Engineer: The surface to be covered is a patch of strands and loops on an EfeO-type cupredoxin-like domain-containing protein from Micrococcaceae. The binder is a nanobody, numbered sequentially.

Target: MIEIKEFAYQSHGAVGAGSTVTVKNNDDTTHTVTADDGSFGVTVKPGESMSFKAPAKPGRYAFHCEFHGNMNGELTVE

Starting binder: DVQLVESGGGLVQPGGSLRLSCAASGRTFSDYTMGWFRQAPGKEREFVVAINRYDSTADAVSLEGRFTISRDNAKNTVYLQINSLRPEDTAVYYCASEGGYTYPHINEEEFVDYWGQGTLVTVSS

In silico complex, binder last:
């Protein structure tokens, strides 16, 4: 699970290739989880949860918020 | 000429399963994000599930994982598997496609460029 709080992606563990990743937005404004390489992305409104399937290829995938320029994270896929 | 044609809708009983198909024509859809939306009577159209060109999927958690998207690139066809059907799943189901390569966020209607005509799923109460 990737939790968003206070304009930051909270610490999260590695995920299995192709596994379901849940994003929970705990802020009162809209955020995204958008892969820097475009391979995954979801928009998550305040209090909403969305799921996406992790990439099938193991690796490290940087991601960001489309709306807030200092929000960055990394998804480790095993 | 891009066309999306849904099929497979119909009347089902609660607890049942249904598979919808979306046949695409006018271009090769394996390079684009494809998805499903639905619109229940009297409600706004809502996002269900999407699959991008890397086979990464996104879905609404409120649907409790009962909706699975898949794709057969050889047939240029996208499927929606609906399990454990409930009366509240009664809706017109729409196939959707983006028009460009760079929008992994098809879970918003504003990023959809092509819509099918819809197929009605009715779950008896």
């Amino acid at each position: 699970m990737i939790e968003i709080k206070e304009f930051a992606y909270q610490s999260h563990g590695a995920v299995g290739a192709g596994s379901t990743v849940t994003v929970k937005n705990n802020d009162d404004t809209t955020h995204t989880v958008t892969a820097d390489d475009g391979s995954f992305g979801v928009t998550v409104k305040p209090g909403e949860s969305m799921s996406f399937k992790a990439p099938a290829k193991p690796g490290r995938y940087a991601f960001h918020c489309e709306f807030h320029g200092n929000m960055n994270g990394e998804l480790t896929v095993e | 000429d891009v066309q999306l044609v849904e099929s497979g809708g119909g009347l089902v009983q609660p607890g049942g399963s249904l598979r919808l198909s979306c046949a695409a024509s006018g271009r090769t859809f394996s390079d684009y994000t494809m998805g499903w939306f639905r619109q229940a009577p009297g409600k706004e159209r809502e996002f269900v599930v999407a699959i991008n060109r890397y086979d990464s999927t996104a879905d609404a958690v409120s649907l409790e994982g009962r909706f699975t998207i898949s794709r057969d690139n050889a047939k240029n066809t996208v499927y929606l598997q609906i399990n454990s059907l409930r009366p509240e799943d009664t809706a017109v189901y729409y196939c959707a496609s983006e028009g460009g390569y760079t929008y992994p966020h098809i879970n918003e209607e504003e990023f959809v460029d092509y819509w099918g005509q819809g197929t009605l799923v009715t779950v008896s109460s």

Analyst: All structures and outcomes here are computed, with no experimental confirmation. Each variant is compared with the parent sequence, the best so far, which initially has no reliable pose or assignable contacts.

Engineer: Would phenylalanine, arginine and valine in place of Tyr54, Thr57 and Ala58, in the CDR2 binding loop, be a step backward?

Analyst: No, the prediction is more like standing still, with the pose unresolved.

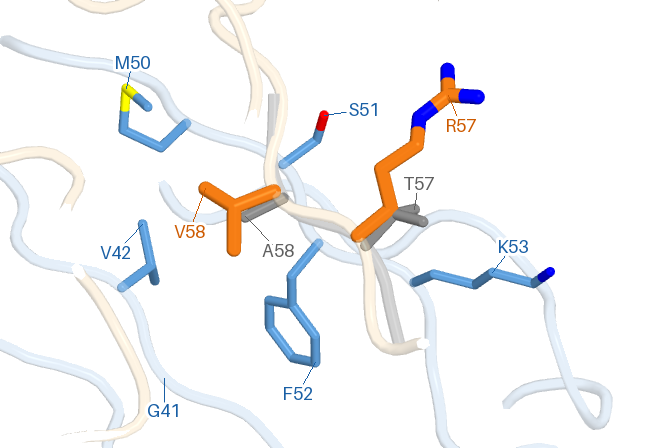
Valine in place of Ala58 and arginine in place of Thr57, with target Ser51 and Phe52 (old side chains gray, new orange, target blue). These views use one predicted model apiece and draw its polar contacts as dashes; the description keeps to bonds found in a majority of the models.

Engineer: Assess whether asparagine, arginine and glutamate in place of CDR2's Tyr54, Ser56 and Asp59 damage binding.

Analyst: They do; predicted binding suffers, with no dependable contacts to explain it.

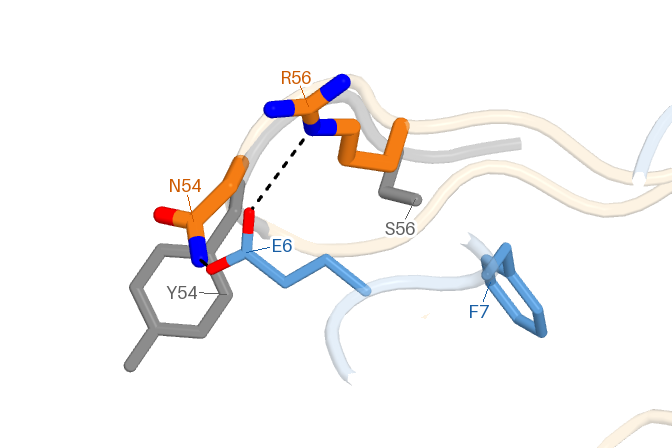
Arg56 and Asn54 substitutions with target Glu6 and Phe7, the old binder overlaid on the new pose.

Engineer: Imagine tryptophan and aspartate in place of Tyr54 and Ser56, plus glutamine in place of CDR3's Asn107. How would affinity compare?

Analyst: Lower than the parent's, as modelled. Placement stays too uncertain to say why.

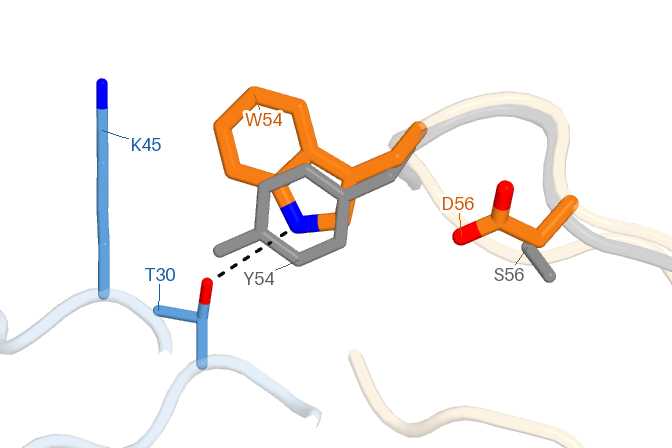
Trp54 and Asp56 substitutions with target Thr30 and Lys45, the old binder overlaid on the new pose.

Engineer: With phenylalanine in place of CDR3's Tyr103, does it bind more or less avidly?

Analyst: Apparently neither; removing the hydroxyl leaves computed binding similar and the pose unsettled.

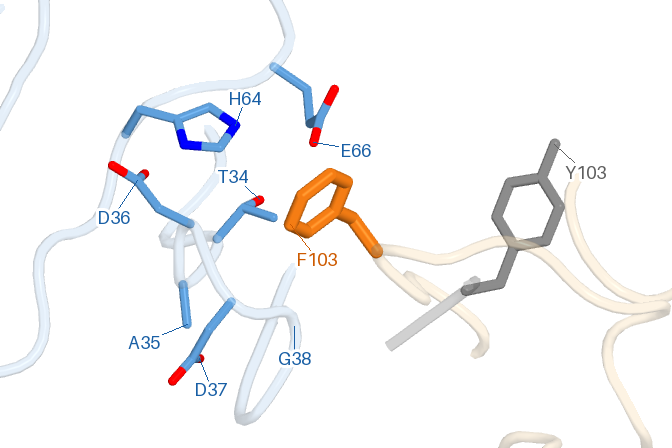
The Phe103 substitution with target Thr34 and Glu66.

Engineer: Would threonine, glutamine and asparagine in place of Tyr54, Ser56 and CDR3's Glu108 be a setback?

Analyst: No, predicted binding holds level, still without a trustworthy pose.

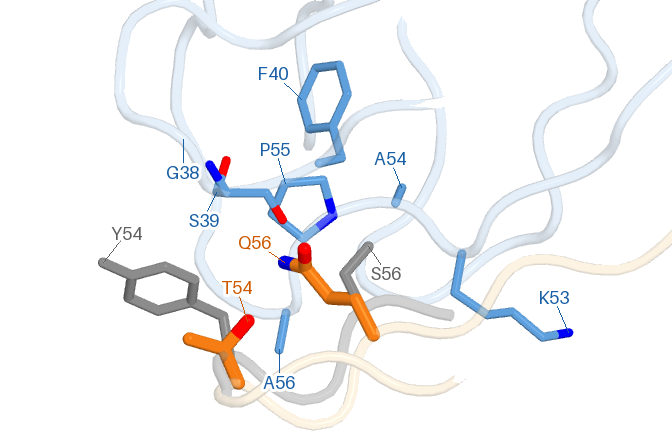
Gln56 and Thr54 substitutions with target Ser39 and Lys53.

Engineer: Do tyrosines in place of Asp59 and CDR3's His105, plus threonine in place of Asn107, damage binding?

Analyst: They do in the prediction, for no visible reason. The starting sequence remains the parent.

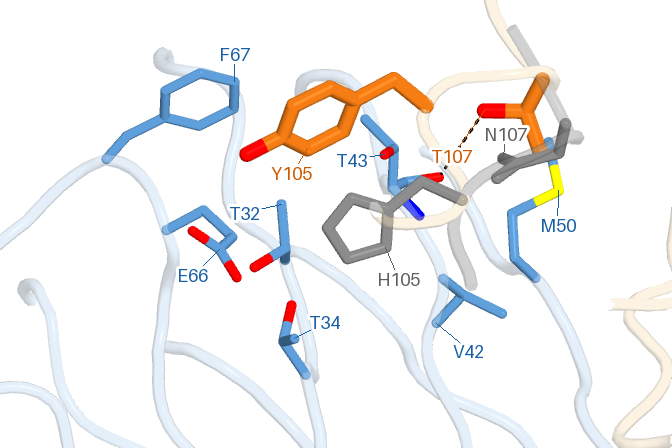
Tyr105 and Thr107 substitutions with target Thr43 and Glu66.

Engineer: Picture aspartate, serine and asparagine in place of Thr57, Asp59 and CDR3's Pro104. How does affinity compare?

Analyst: Predicted affinity is higher, and this becomes the parent sequence. A credible pose appears: Asp57 and Ser59 form backbone-to-backbone hydrogen bonds with target Lys53 and Ser51, while Asn104 bonds to the backbone of target Gly38. CDR2 probably pairs with the target like an extra strand, though no substitution earns individual credit.

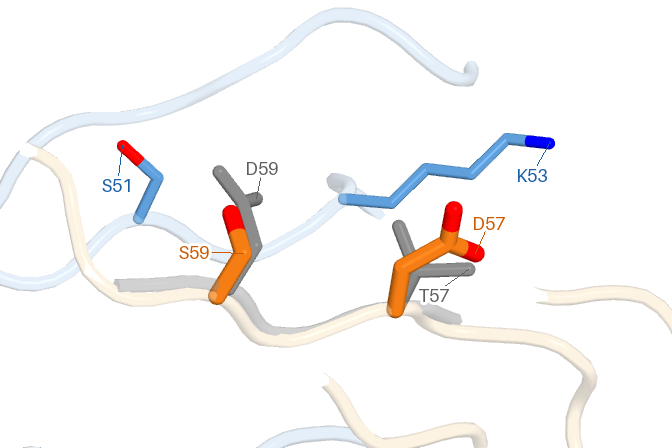
Asp57 and Ser59 substitutions with target Ser51 and Lys53.

Engineer: Asp57 also rests against target Lys53, Ala58 grazes target Phe52, and Glu108 meets target Thr43 and salt-bridges target Lys45. With alanine, serine and aspartate in their respective places, is binding more or less avid?

Analyst: Neither, by prediction, so the parent stays. Ala57 keeps the backbone bond, Ser58 presses against target Phe52, and the shorter Asp108 loses steady contact. Gains may offset losses.

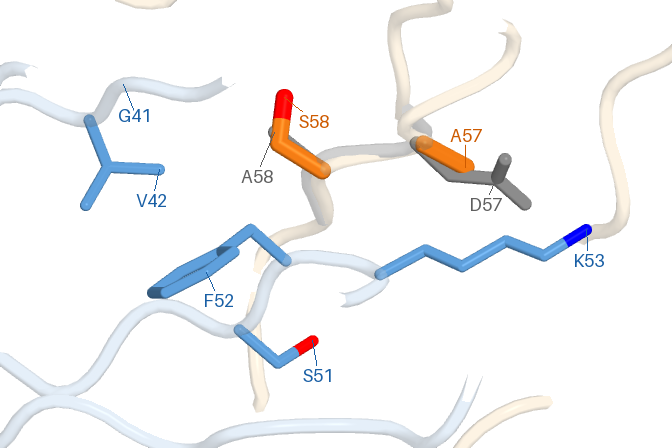
Ser58 and Ala57 substitutions with target Phe52 and Lys53.

Engineer: Asn107 lies against target Thr43 and hydrogen-bonds to its backbone. Would glutamine in its place be a step backward?

Analyst: No, a predicted step forward, and it is kept. Gln107 preserves both contacts, Asn104 now meets target Gly41, and Glu108 loses its packing and salt bridge. The extra methylene may let CDR3 settle better around the same bond.

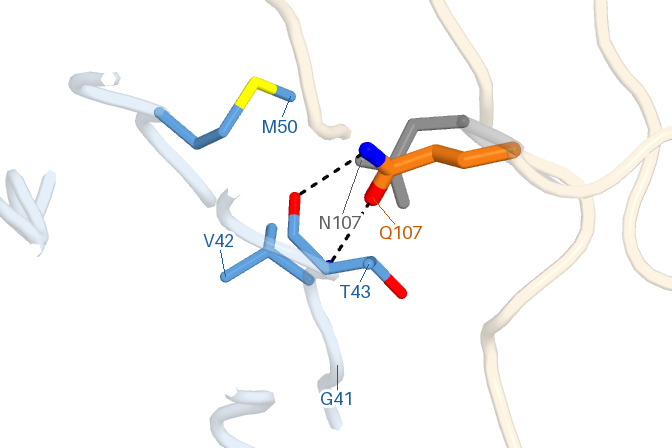
The Gln107 substitution with target Gly41 and Thr43.

Engineer: Assess threonine, aspartate and asparagine in place of Asp57, Ser59 and Gln107, which bond to target Lys53, Ser51 and Thr43. Is binding damaged?

Analyst: It is; modelled binding suffers and the pose becomes uncertain. These reversions undo the glutamine gain and may also disturb the strand pairing.

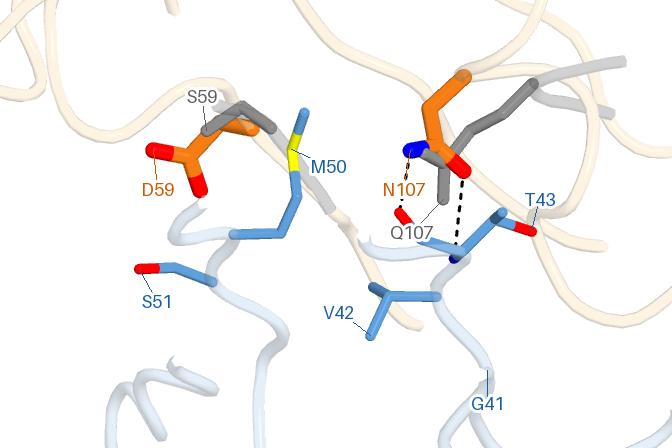
Asn107 and Asp59 substitutions with target Thr43 and Ser51.

Engineer: Imagine only asparagine in place of His105, which skims target Glu66. How would affinity compare?

Analyst: Comparable, as computed, so it isn't adopted. Asn105 hydrogen-bonds to target Thr43 and Glu108 regains its salt bridge, but lost packing against target Phe52 and Gly41 perhaps cancels that.

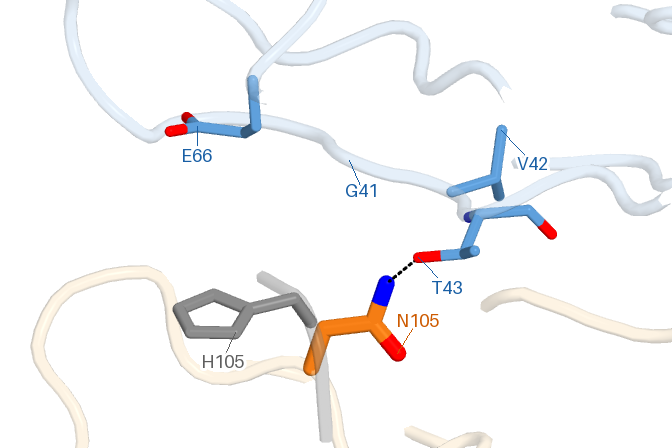
The Asn105 substitution with target Thr43 and Glu66.

Engineer: Take that substitution again, with tyrosine in place of Ser59, partner of target Ser51, and phenylalanine in place of CDR3's Gly99, which lacks steady contact. More or less avid?

Analyst: More avid, the prediction suggests, and all three carry forward. Tyr59 keeps the backbone bond and adds packing against target Ser51, while Phe99 and Asn105 make no lasting contact. The broad tyrosine ring plausibly helps, but its effect isn't isolated.

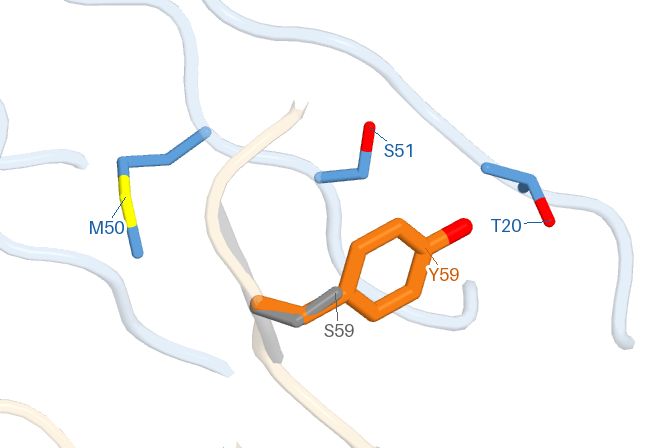
The Tyr59 substitution with target Thr20, Met50 and Ser51.

Engineer: CDR2's Asp55 brushes target Lys53, Tyr59 covers target Ser51, and Tyr103 leans on target Phe40 and Gly41. Would glycine, serine and phenylalanine in their places be a step backward?

Analyst: Yes, predicted binding worsens greatly. Ser59 keeps only the backbone bond, and Phe103 loses target Phe40. Reduced packing may be responsible, along with glycine's flexibility.

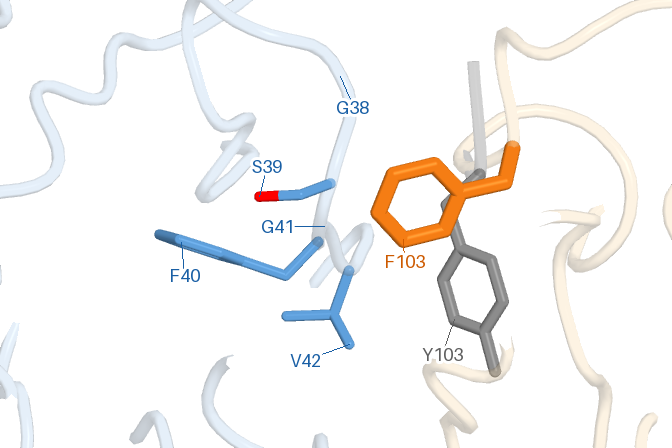
The Phe103 substitution with target Phe40 and Gly41.

Engineer: Tyr54 sits against target Gly38 and Ser39, whereas Ala58 and Glu108 scarcely reach the target. Does asparagine in place of Tyr54, with aspartates in place of the other two, damage binding?

Analyst: It does; computed binding falls sharply and no reliable pose remains. Losing the ring or putting charge within the paired strand could explain it.

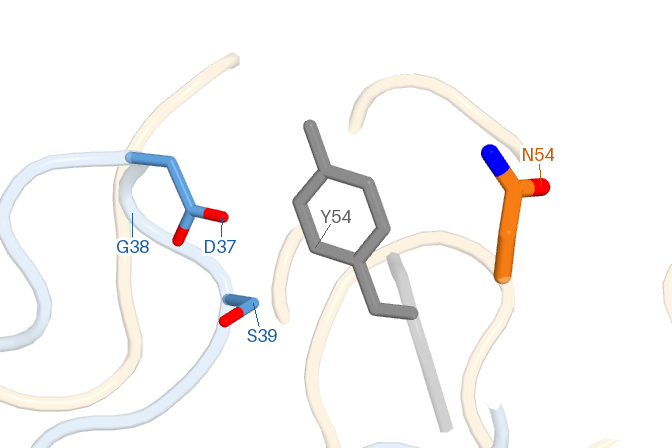
The Asn54 substitution with target Gly38 and Ser39, overlaid on the earlier pose.

Engineer: Imagine serine, aspartate and lysine in place of Ala58, CDR3's Tyr101 and Tyr103. The first two make glancing contacts, and Tyr103 rests on target Phe40 and Gly41. How does affinity compare?

Analyst: It is predicted higher, making this the parent sequence. Lys103 salt-bridges target Glu66, and Asn104 trades target Thr34 and Val42 for bonds to the backbone of target Gly38 and Phe40. Ser58 stays marginal and Asp101 has no steady partner. Charge pairing is a plausible cause, though the three changes come together.

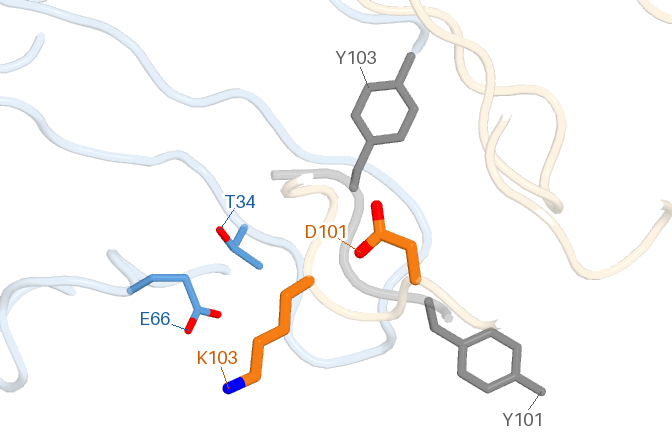
Lys103 and Asp101 substitutions with target Thr34 and Glu66, the old binder overlaid on the new pose.

Engineer: CDR2's Asn52 hydrogen-bonds to the backbone of target Ser39, while Asp55 and Glu108 graze target Lys53 and Thr43. With glutamate, glutamine and proline in their places, is binding more or less avid?

Analyst: Far less avid, as modelled, and the pose is uncertain again. Glutamate's side chain cannot donate a hydrogen bond as asparagine's can, and proline may distort CDR3; either could contribute.

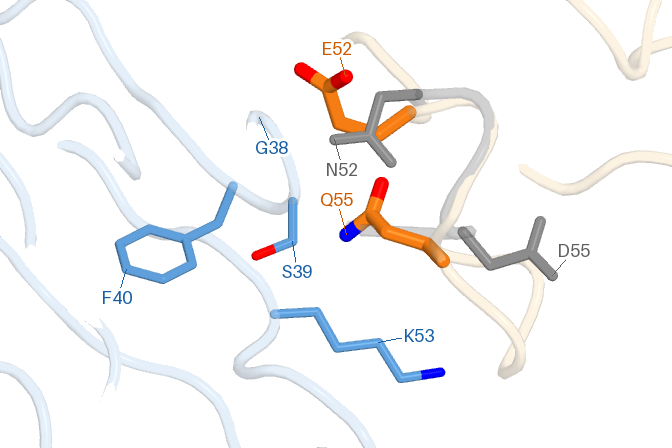
Glu52 and Gln55 substitutions with target Ser39 and Lys53, overlaid on the earlier pose.

Engineer: Which design comes out best?

Analyst: The variant that introduces Lys103, with a confident interface and far better predicted binding than the start: DVQLVESGGGLVQPGGSLRLSCAASGRTFSDYTMGWFRQAPGKEREFVVAINRYDSDSYAVSLEGRFTISRDNAKNTVYLQINSLRPEDTAVYYCASEFGDTKNNIQEEEFVDYWGQGTLVTVSS

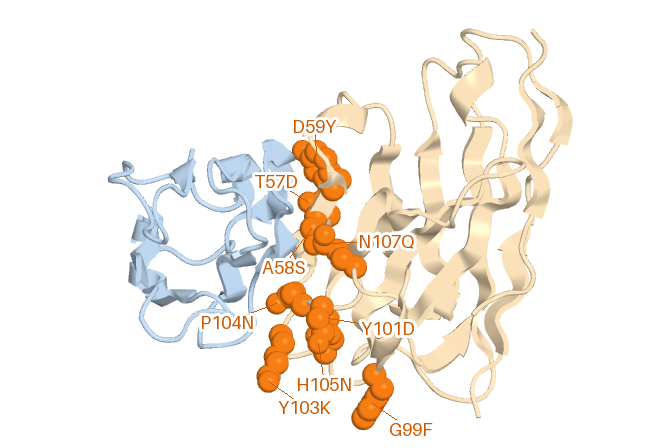
The final complex, target pale blue and binder pale orange, with side chains that differ from the start as orange spheres.

Engineer: What does this target want from a binder?

Analyst: The predictions favor backbone pairing of binder Asp57, Tyr59 and framework Val61 with target Lys53, Ser51 and Ser49. Around that, they favor aromatic packing: Tyr59 on target Ser51, Tyr54 on target Gly38 and Ser39, and framework Phe47 on target Met50. Neutral polar residues at binder 52, 56, 104 and 107 bond to the target's backbone, and a positive side chain at 103 complements target Glu66. Only glutamine at 107 shows a gain on its own.

They disfavor combinations that strip the rings from binder 54 or 59, or put acids at 52, 58 or 59, although none of those changes is tested alone.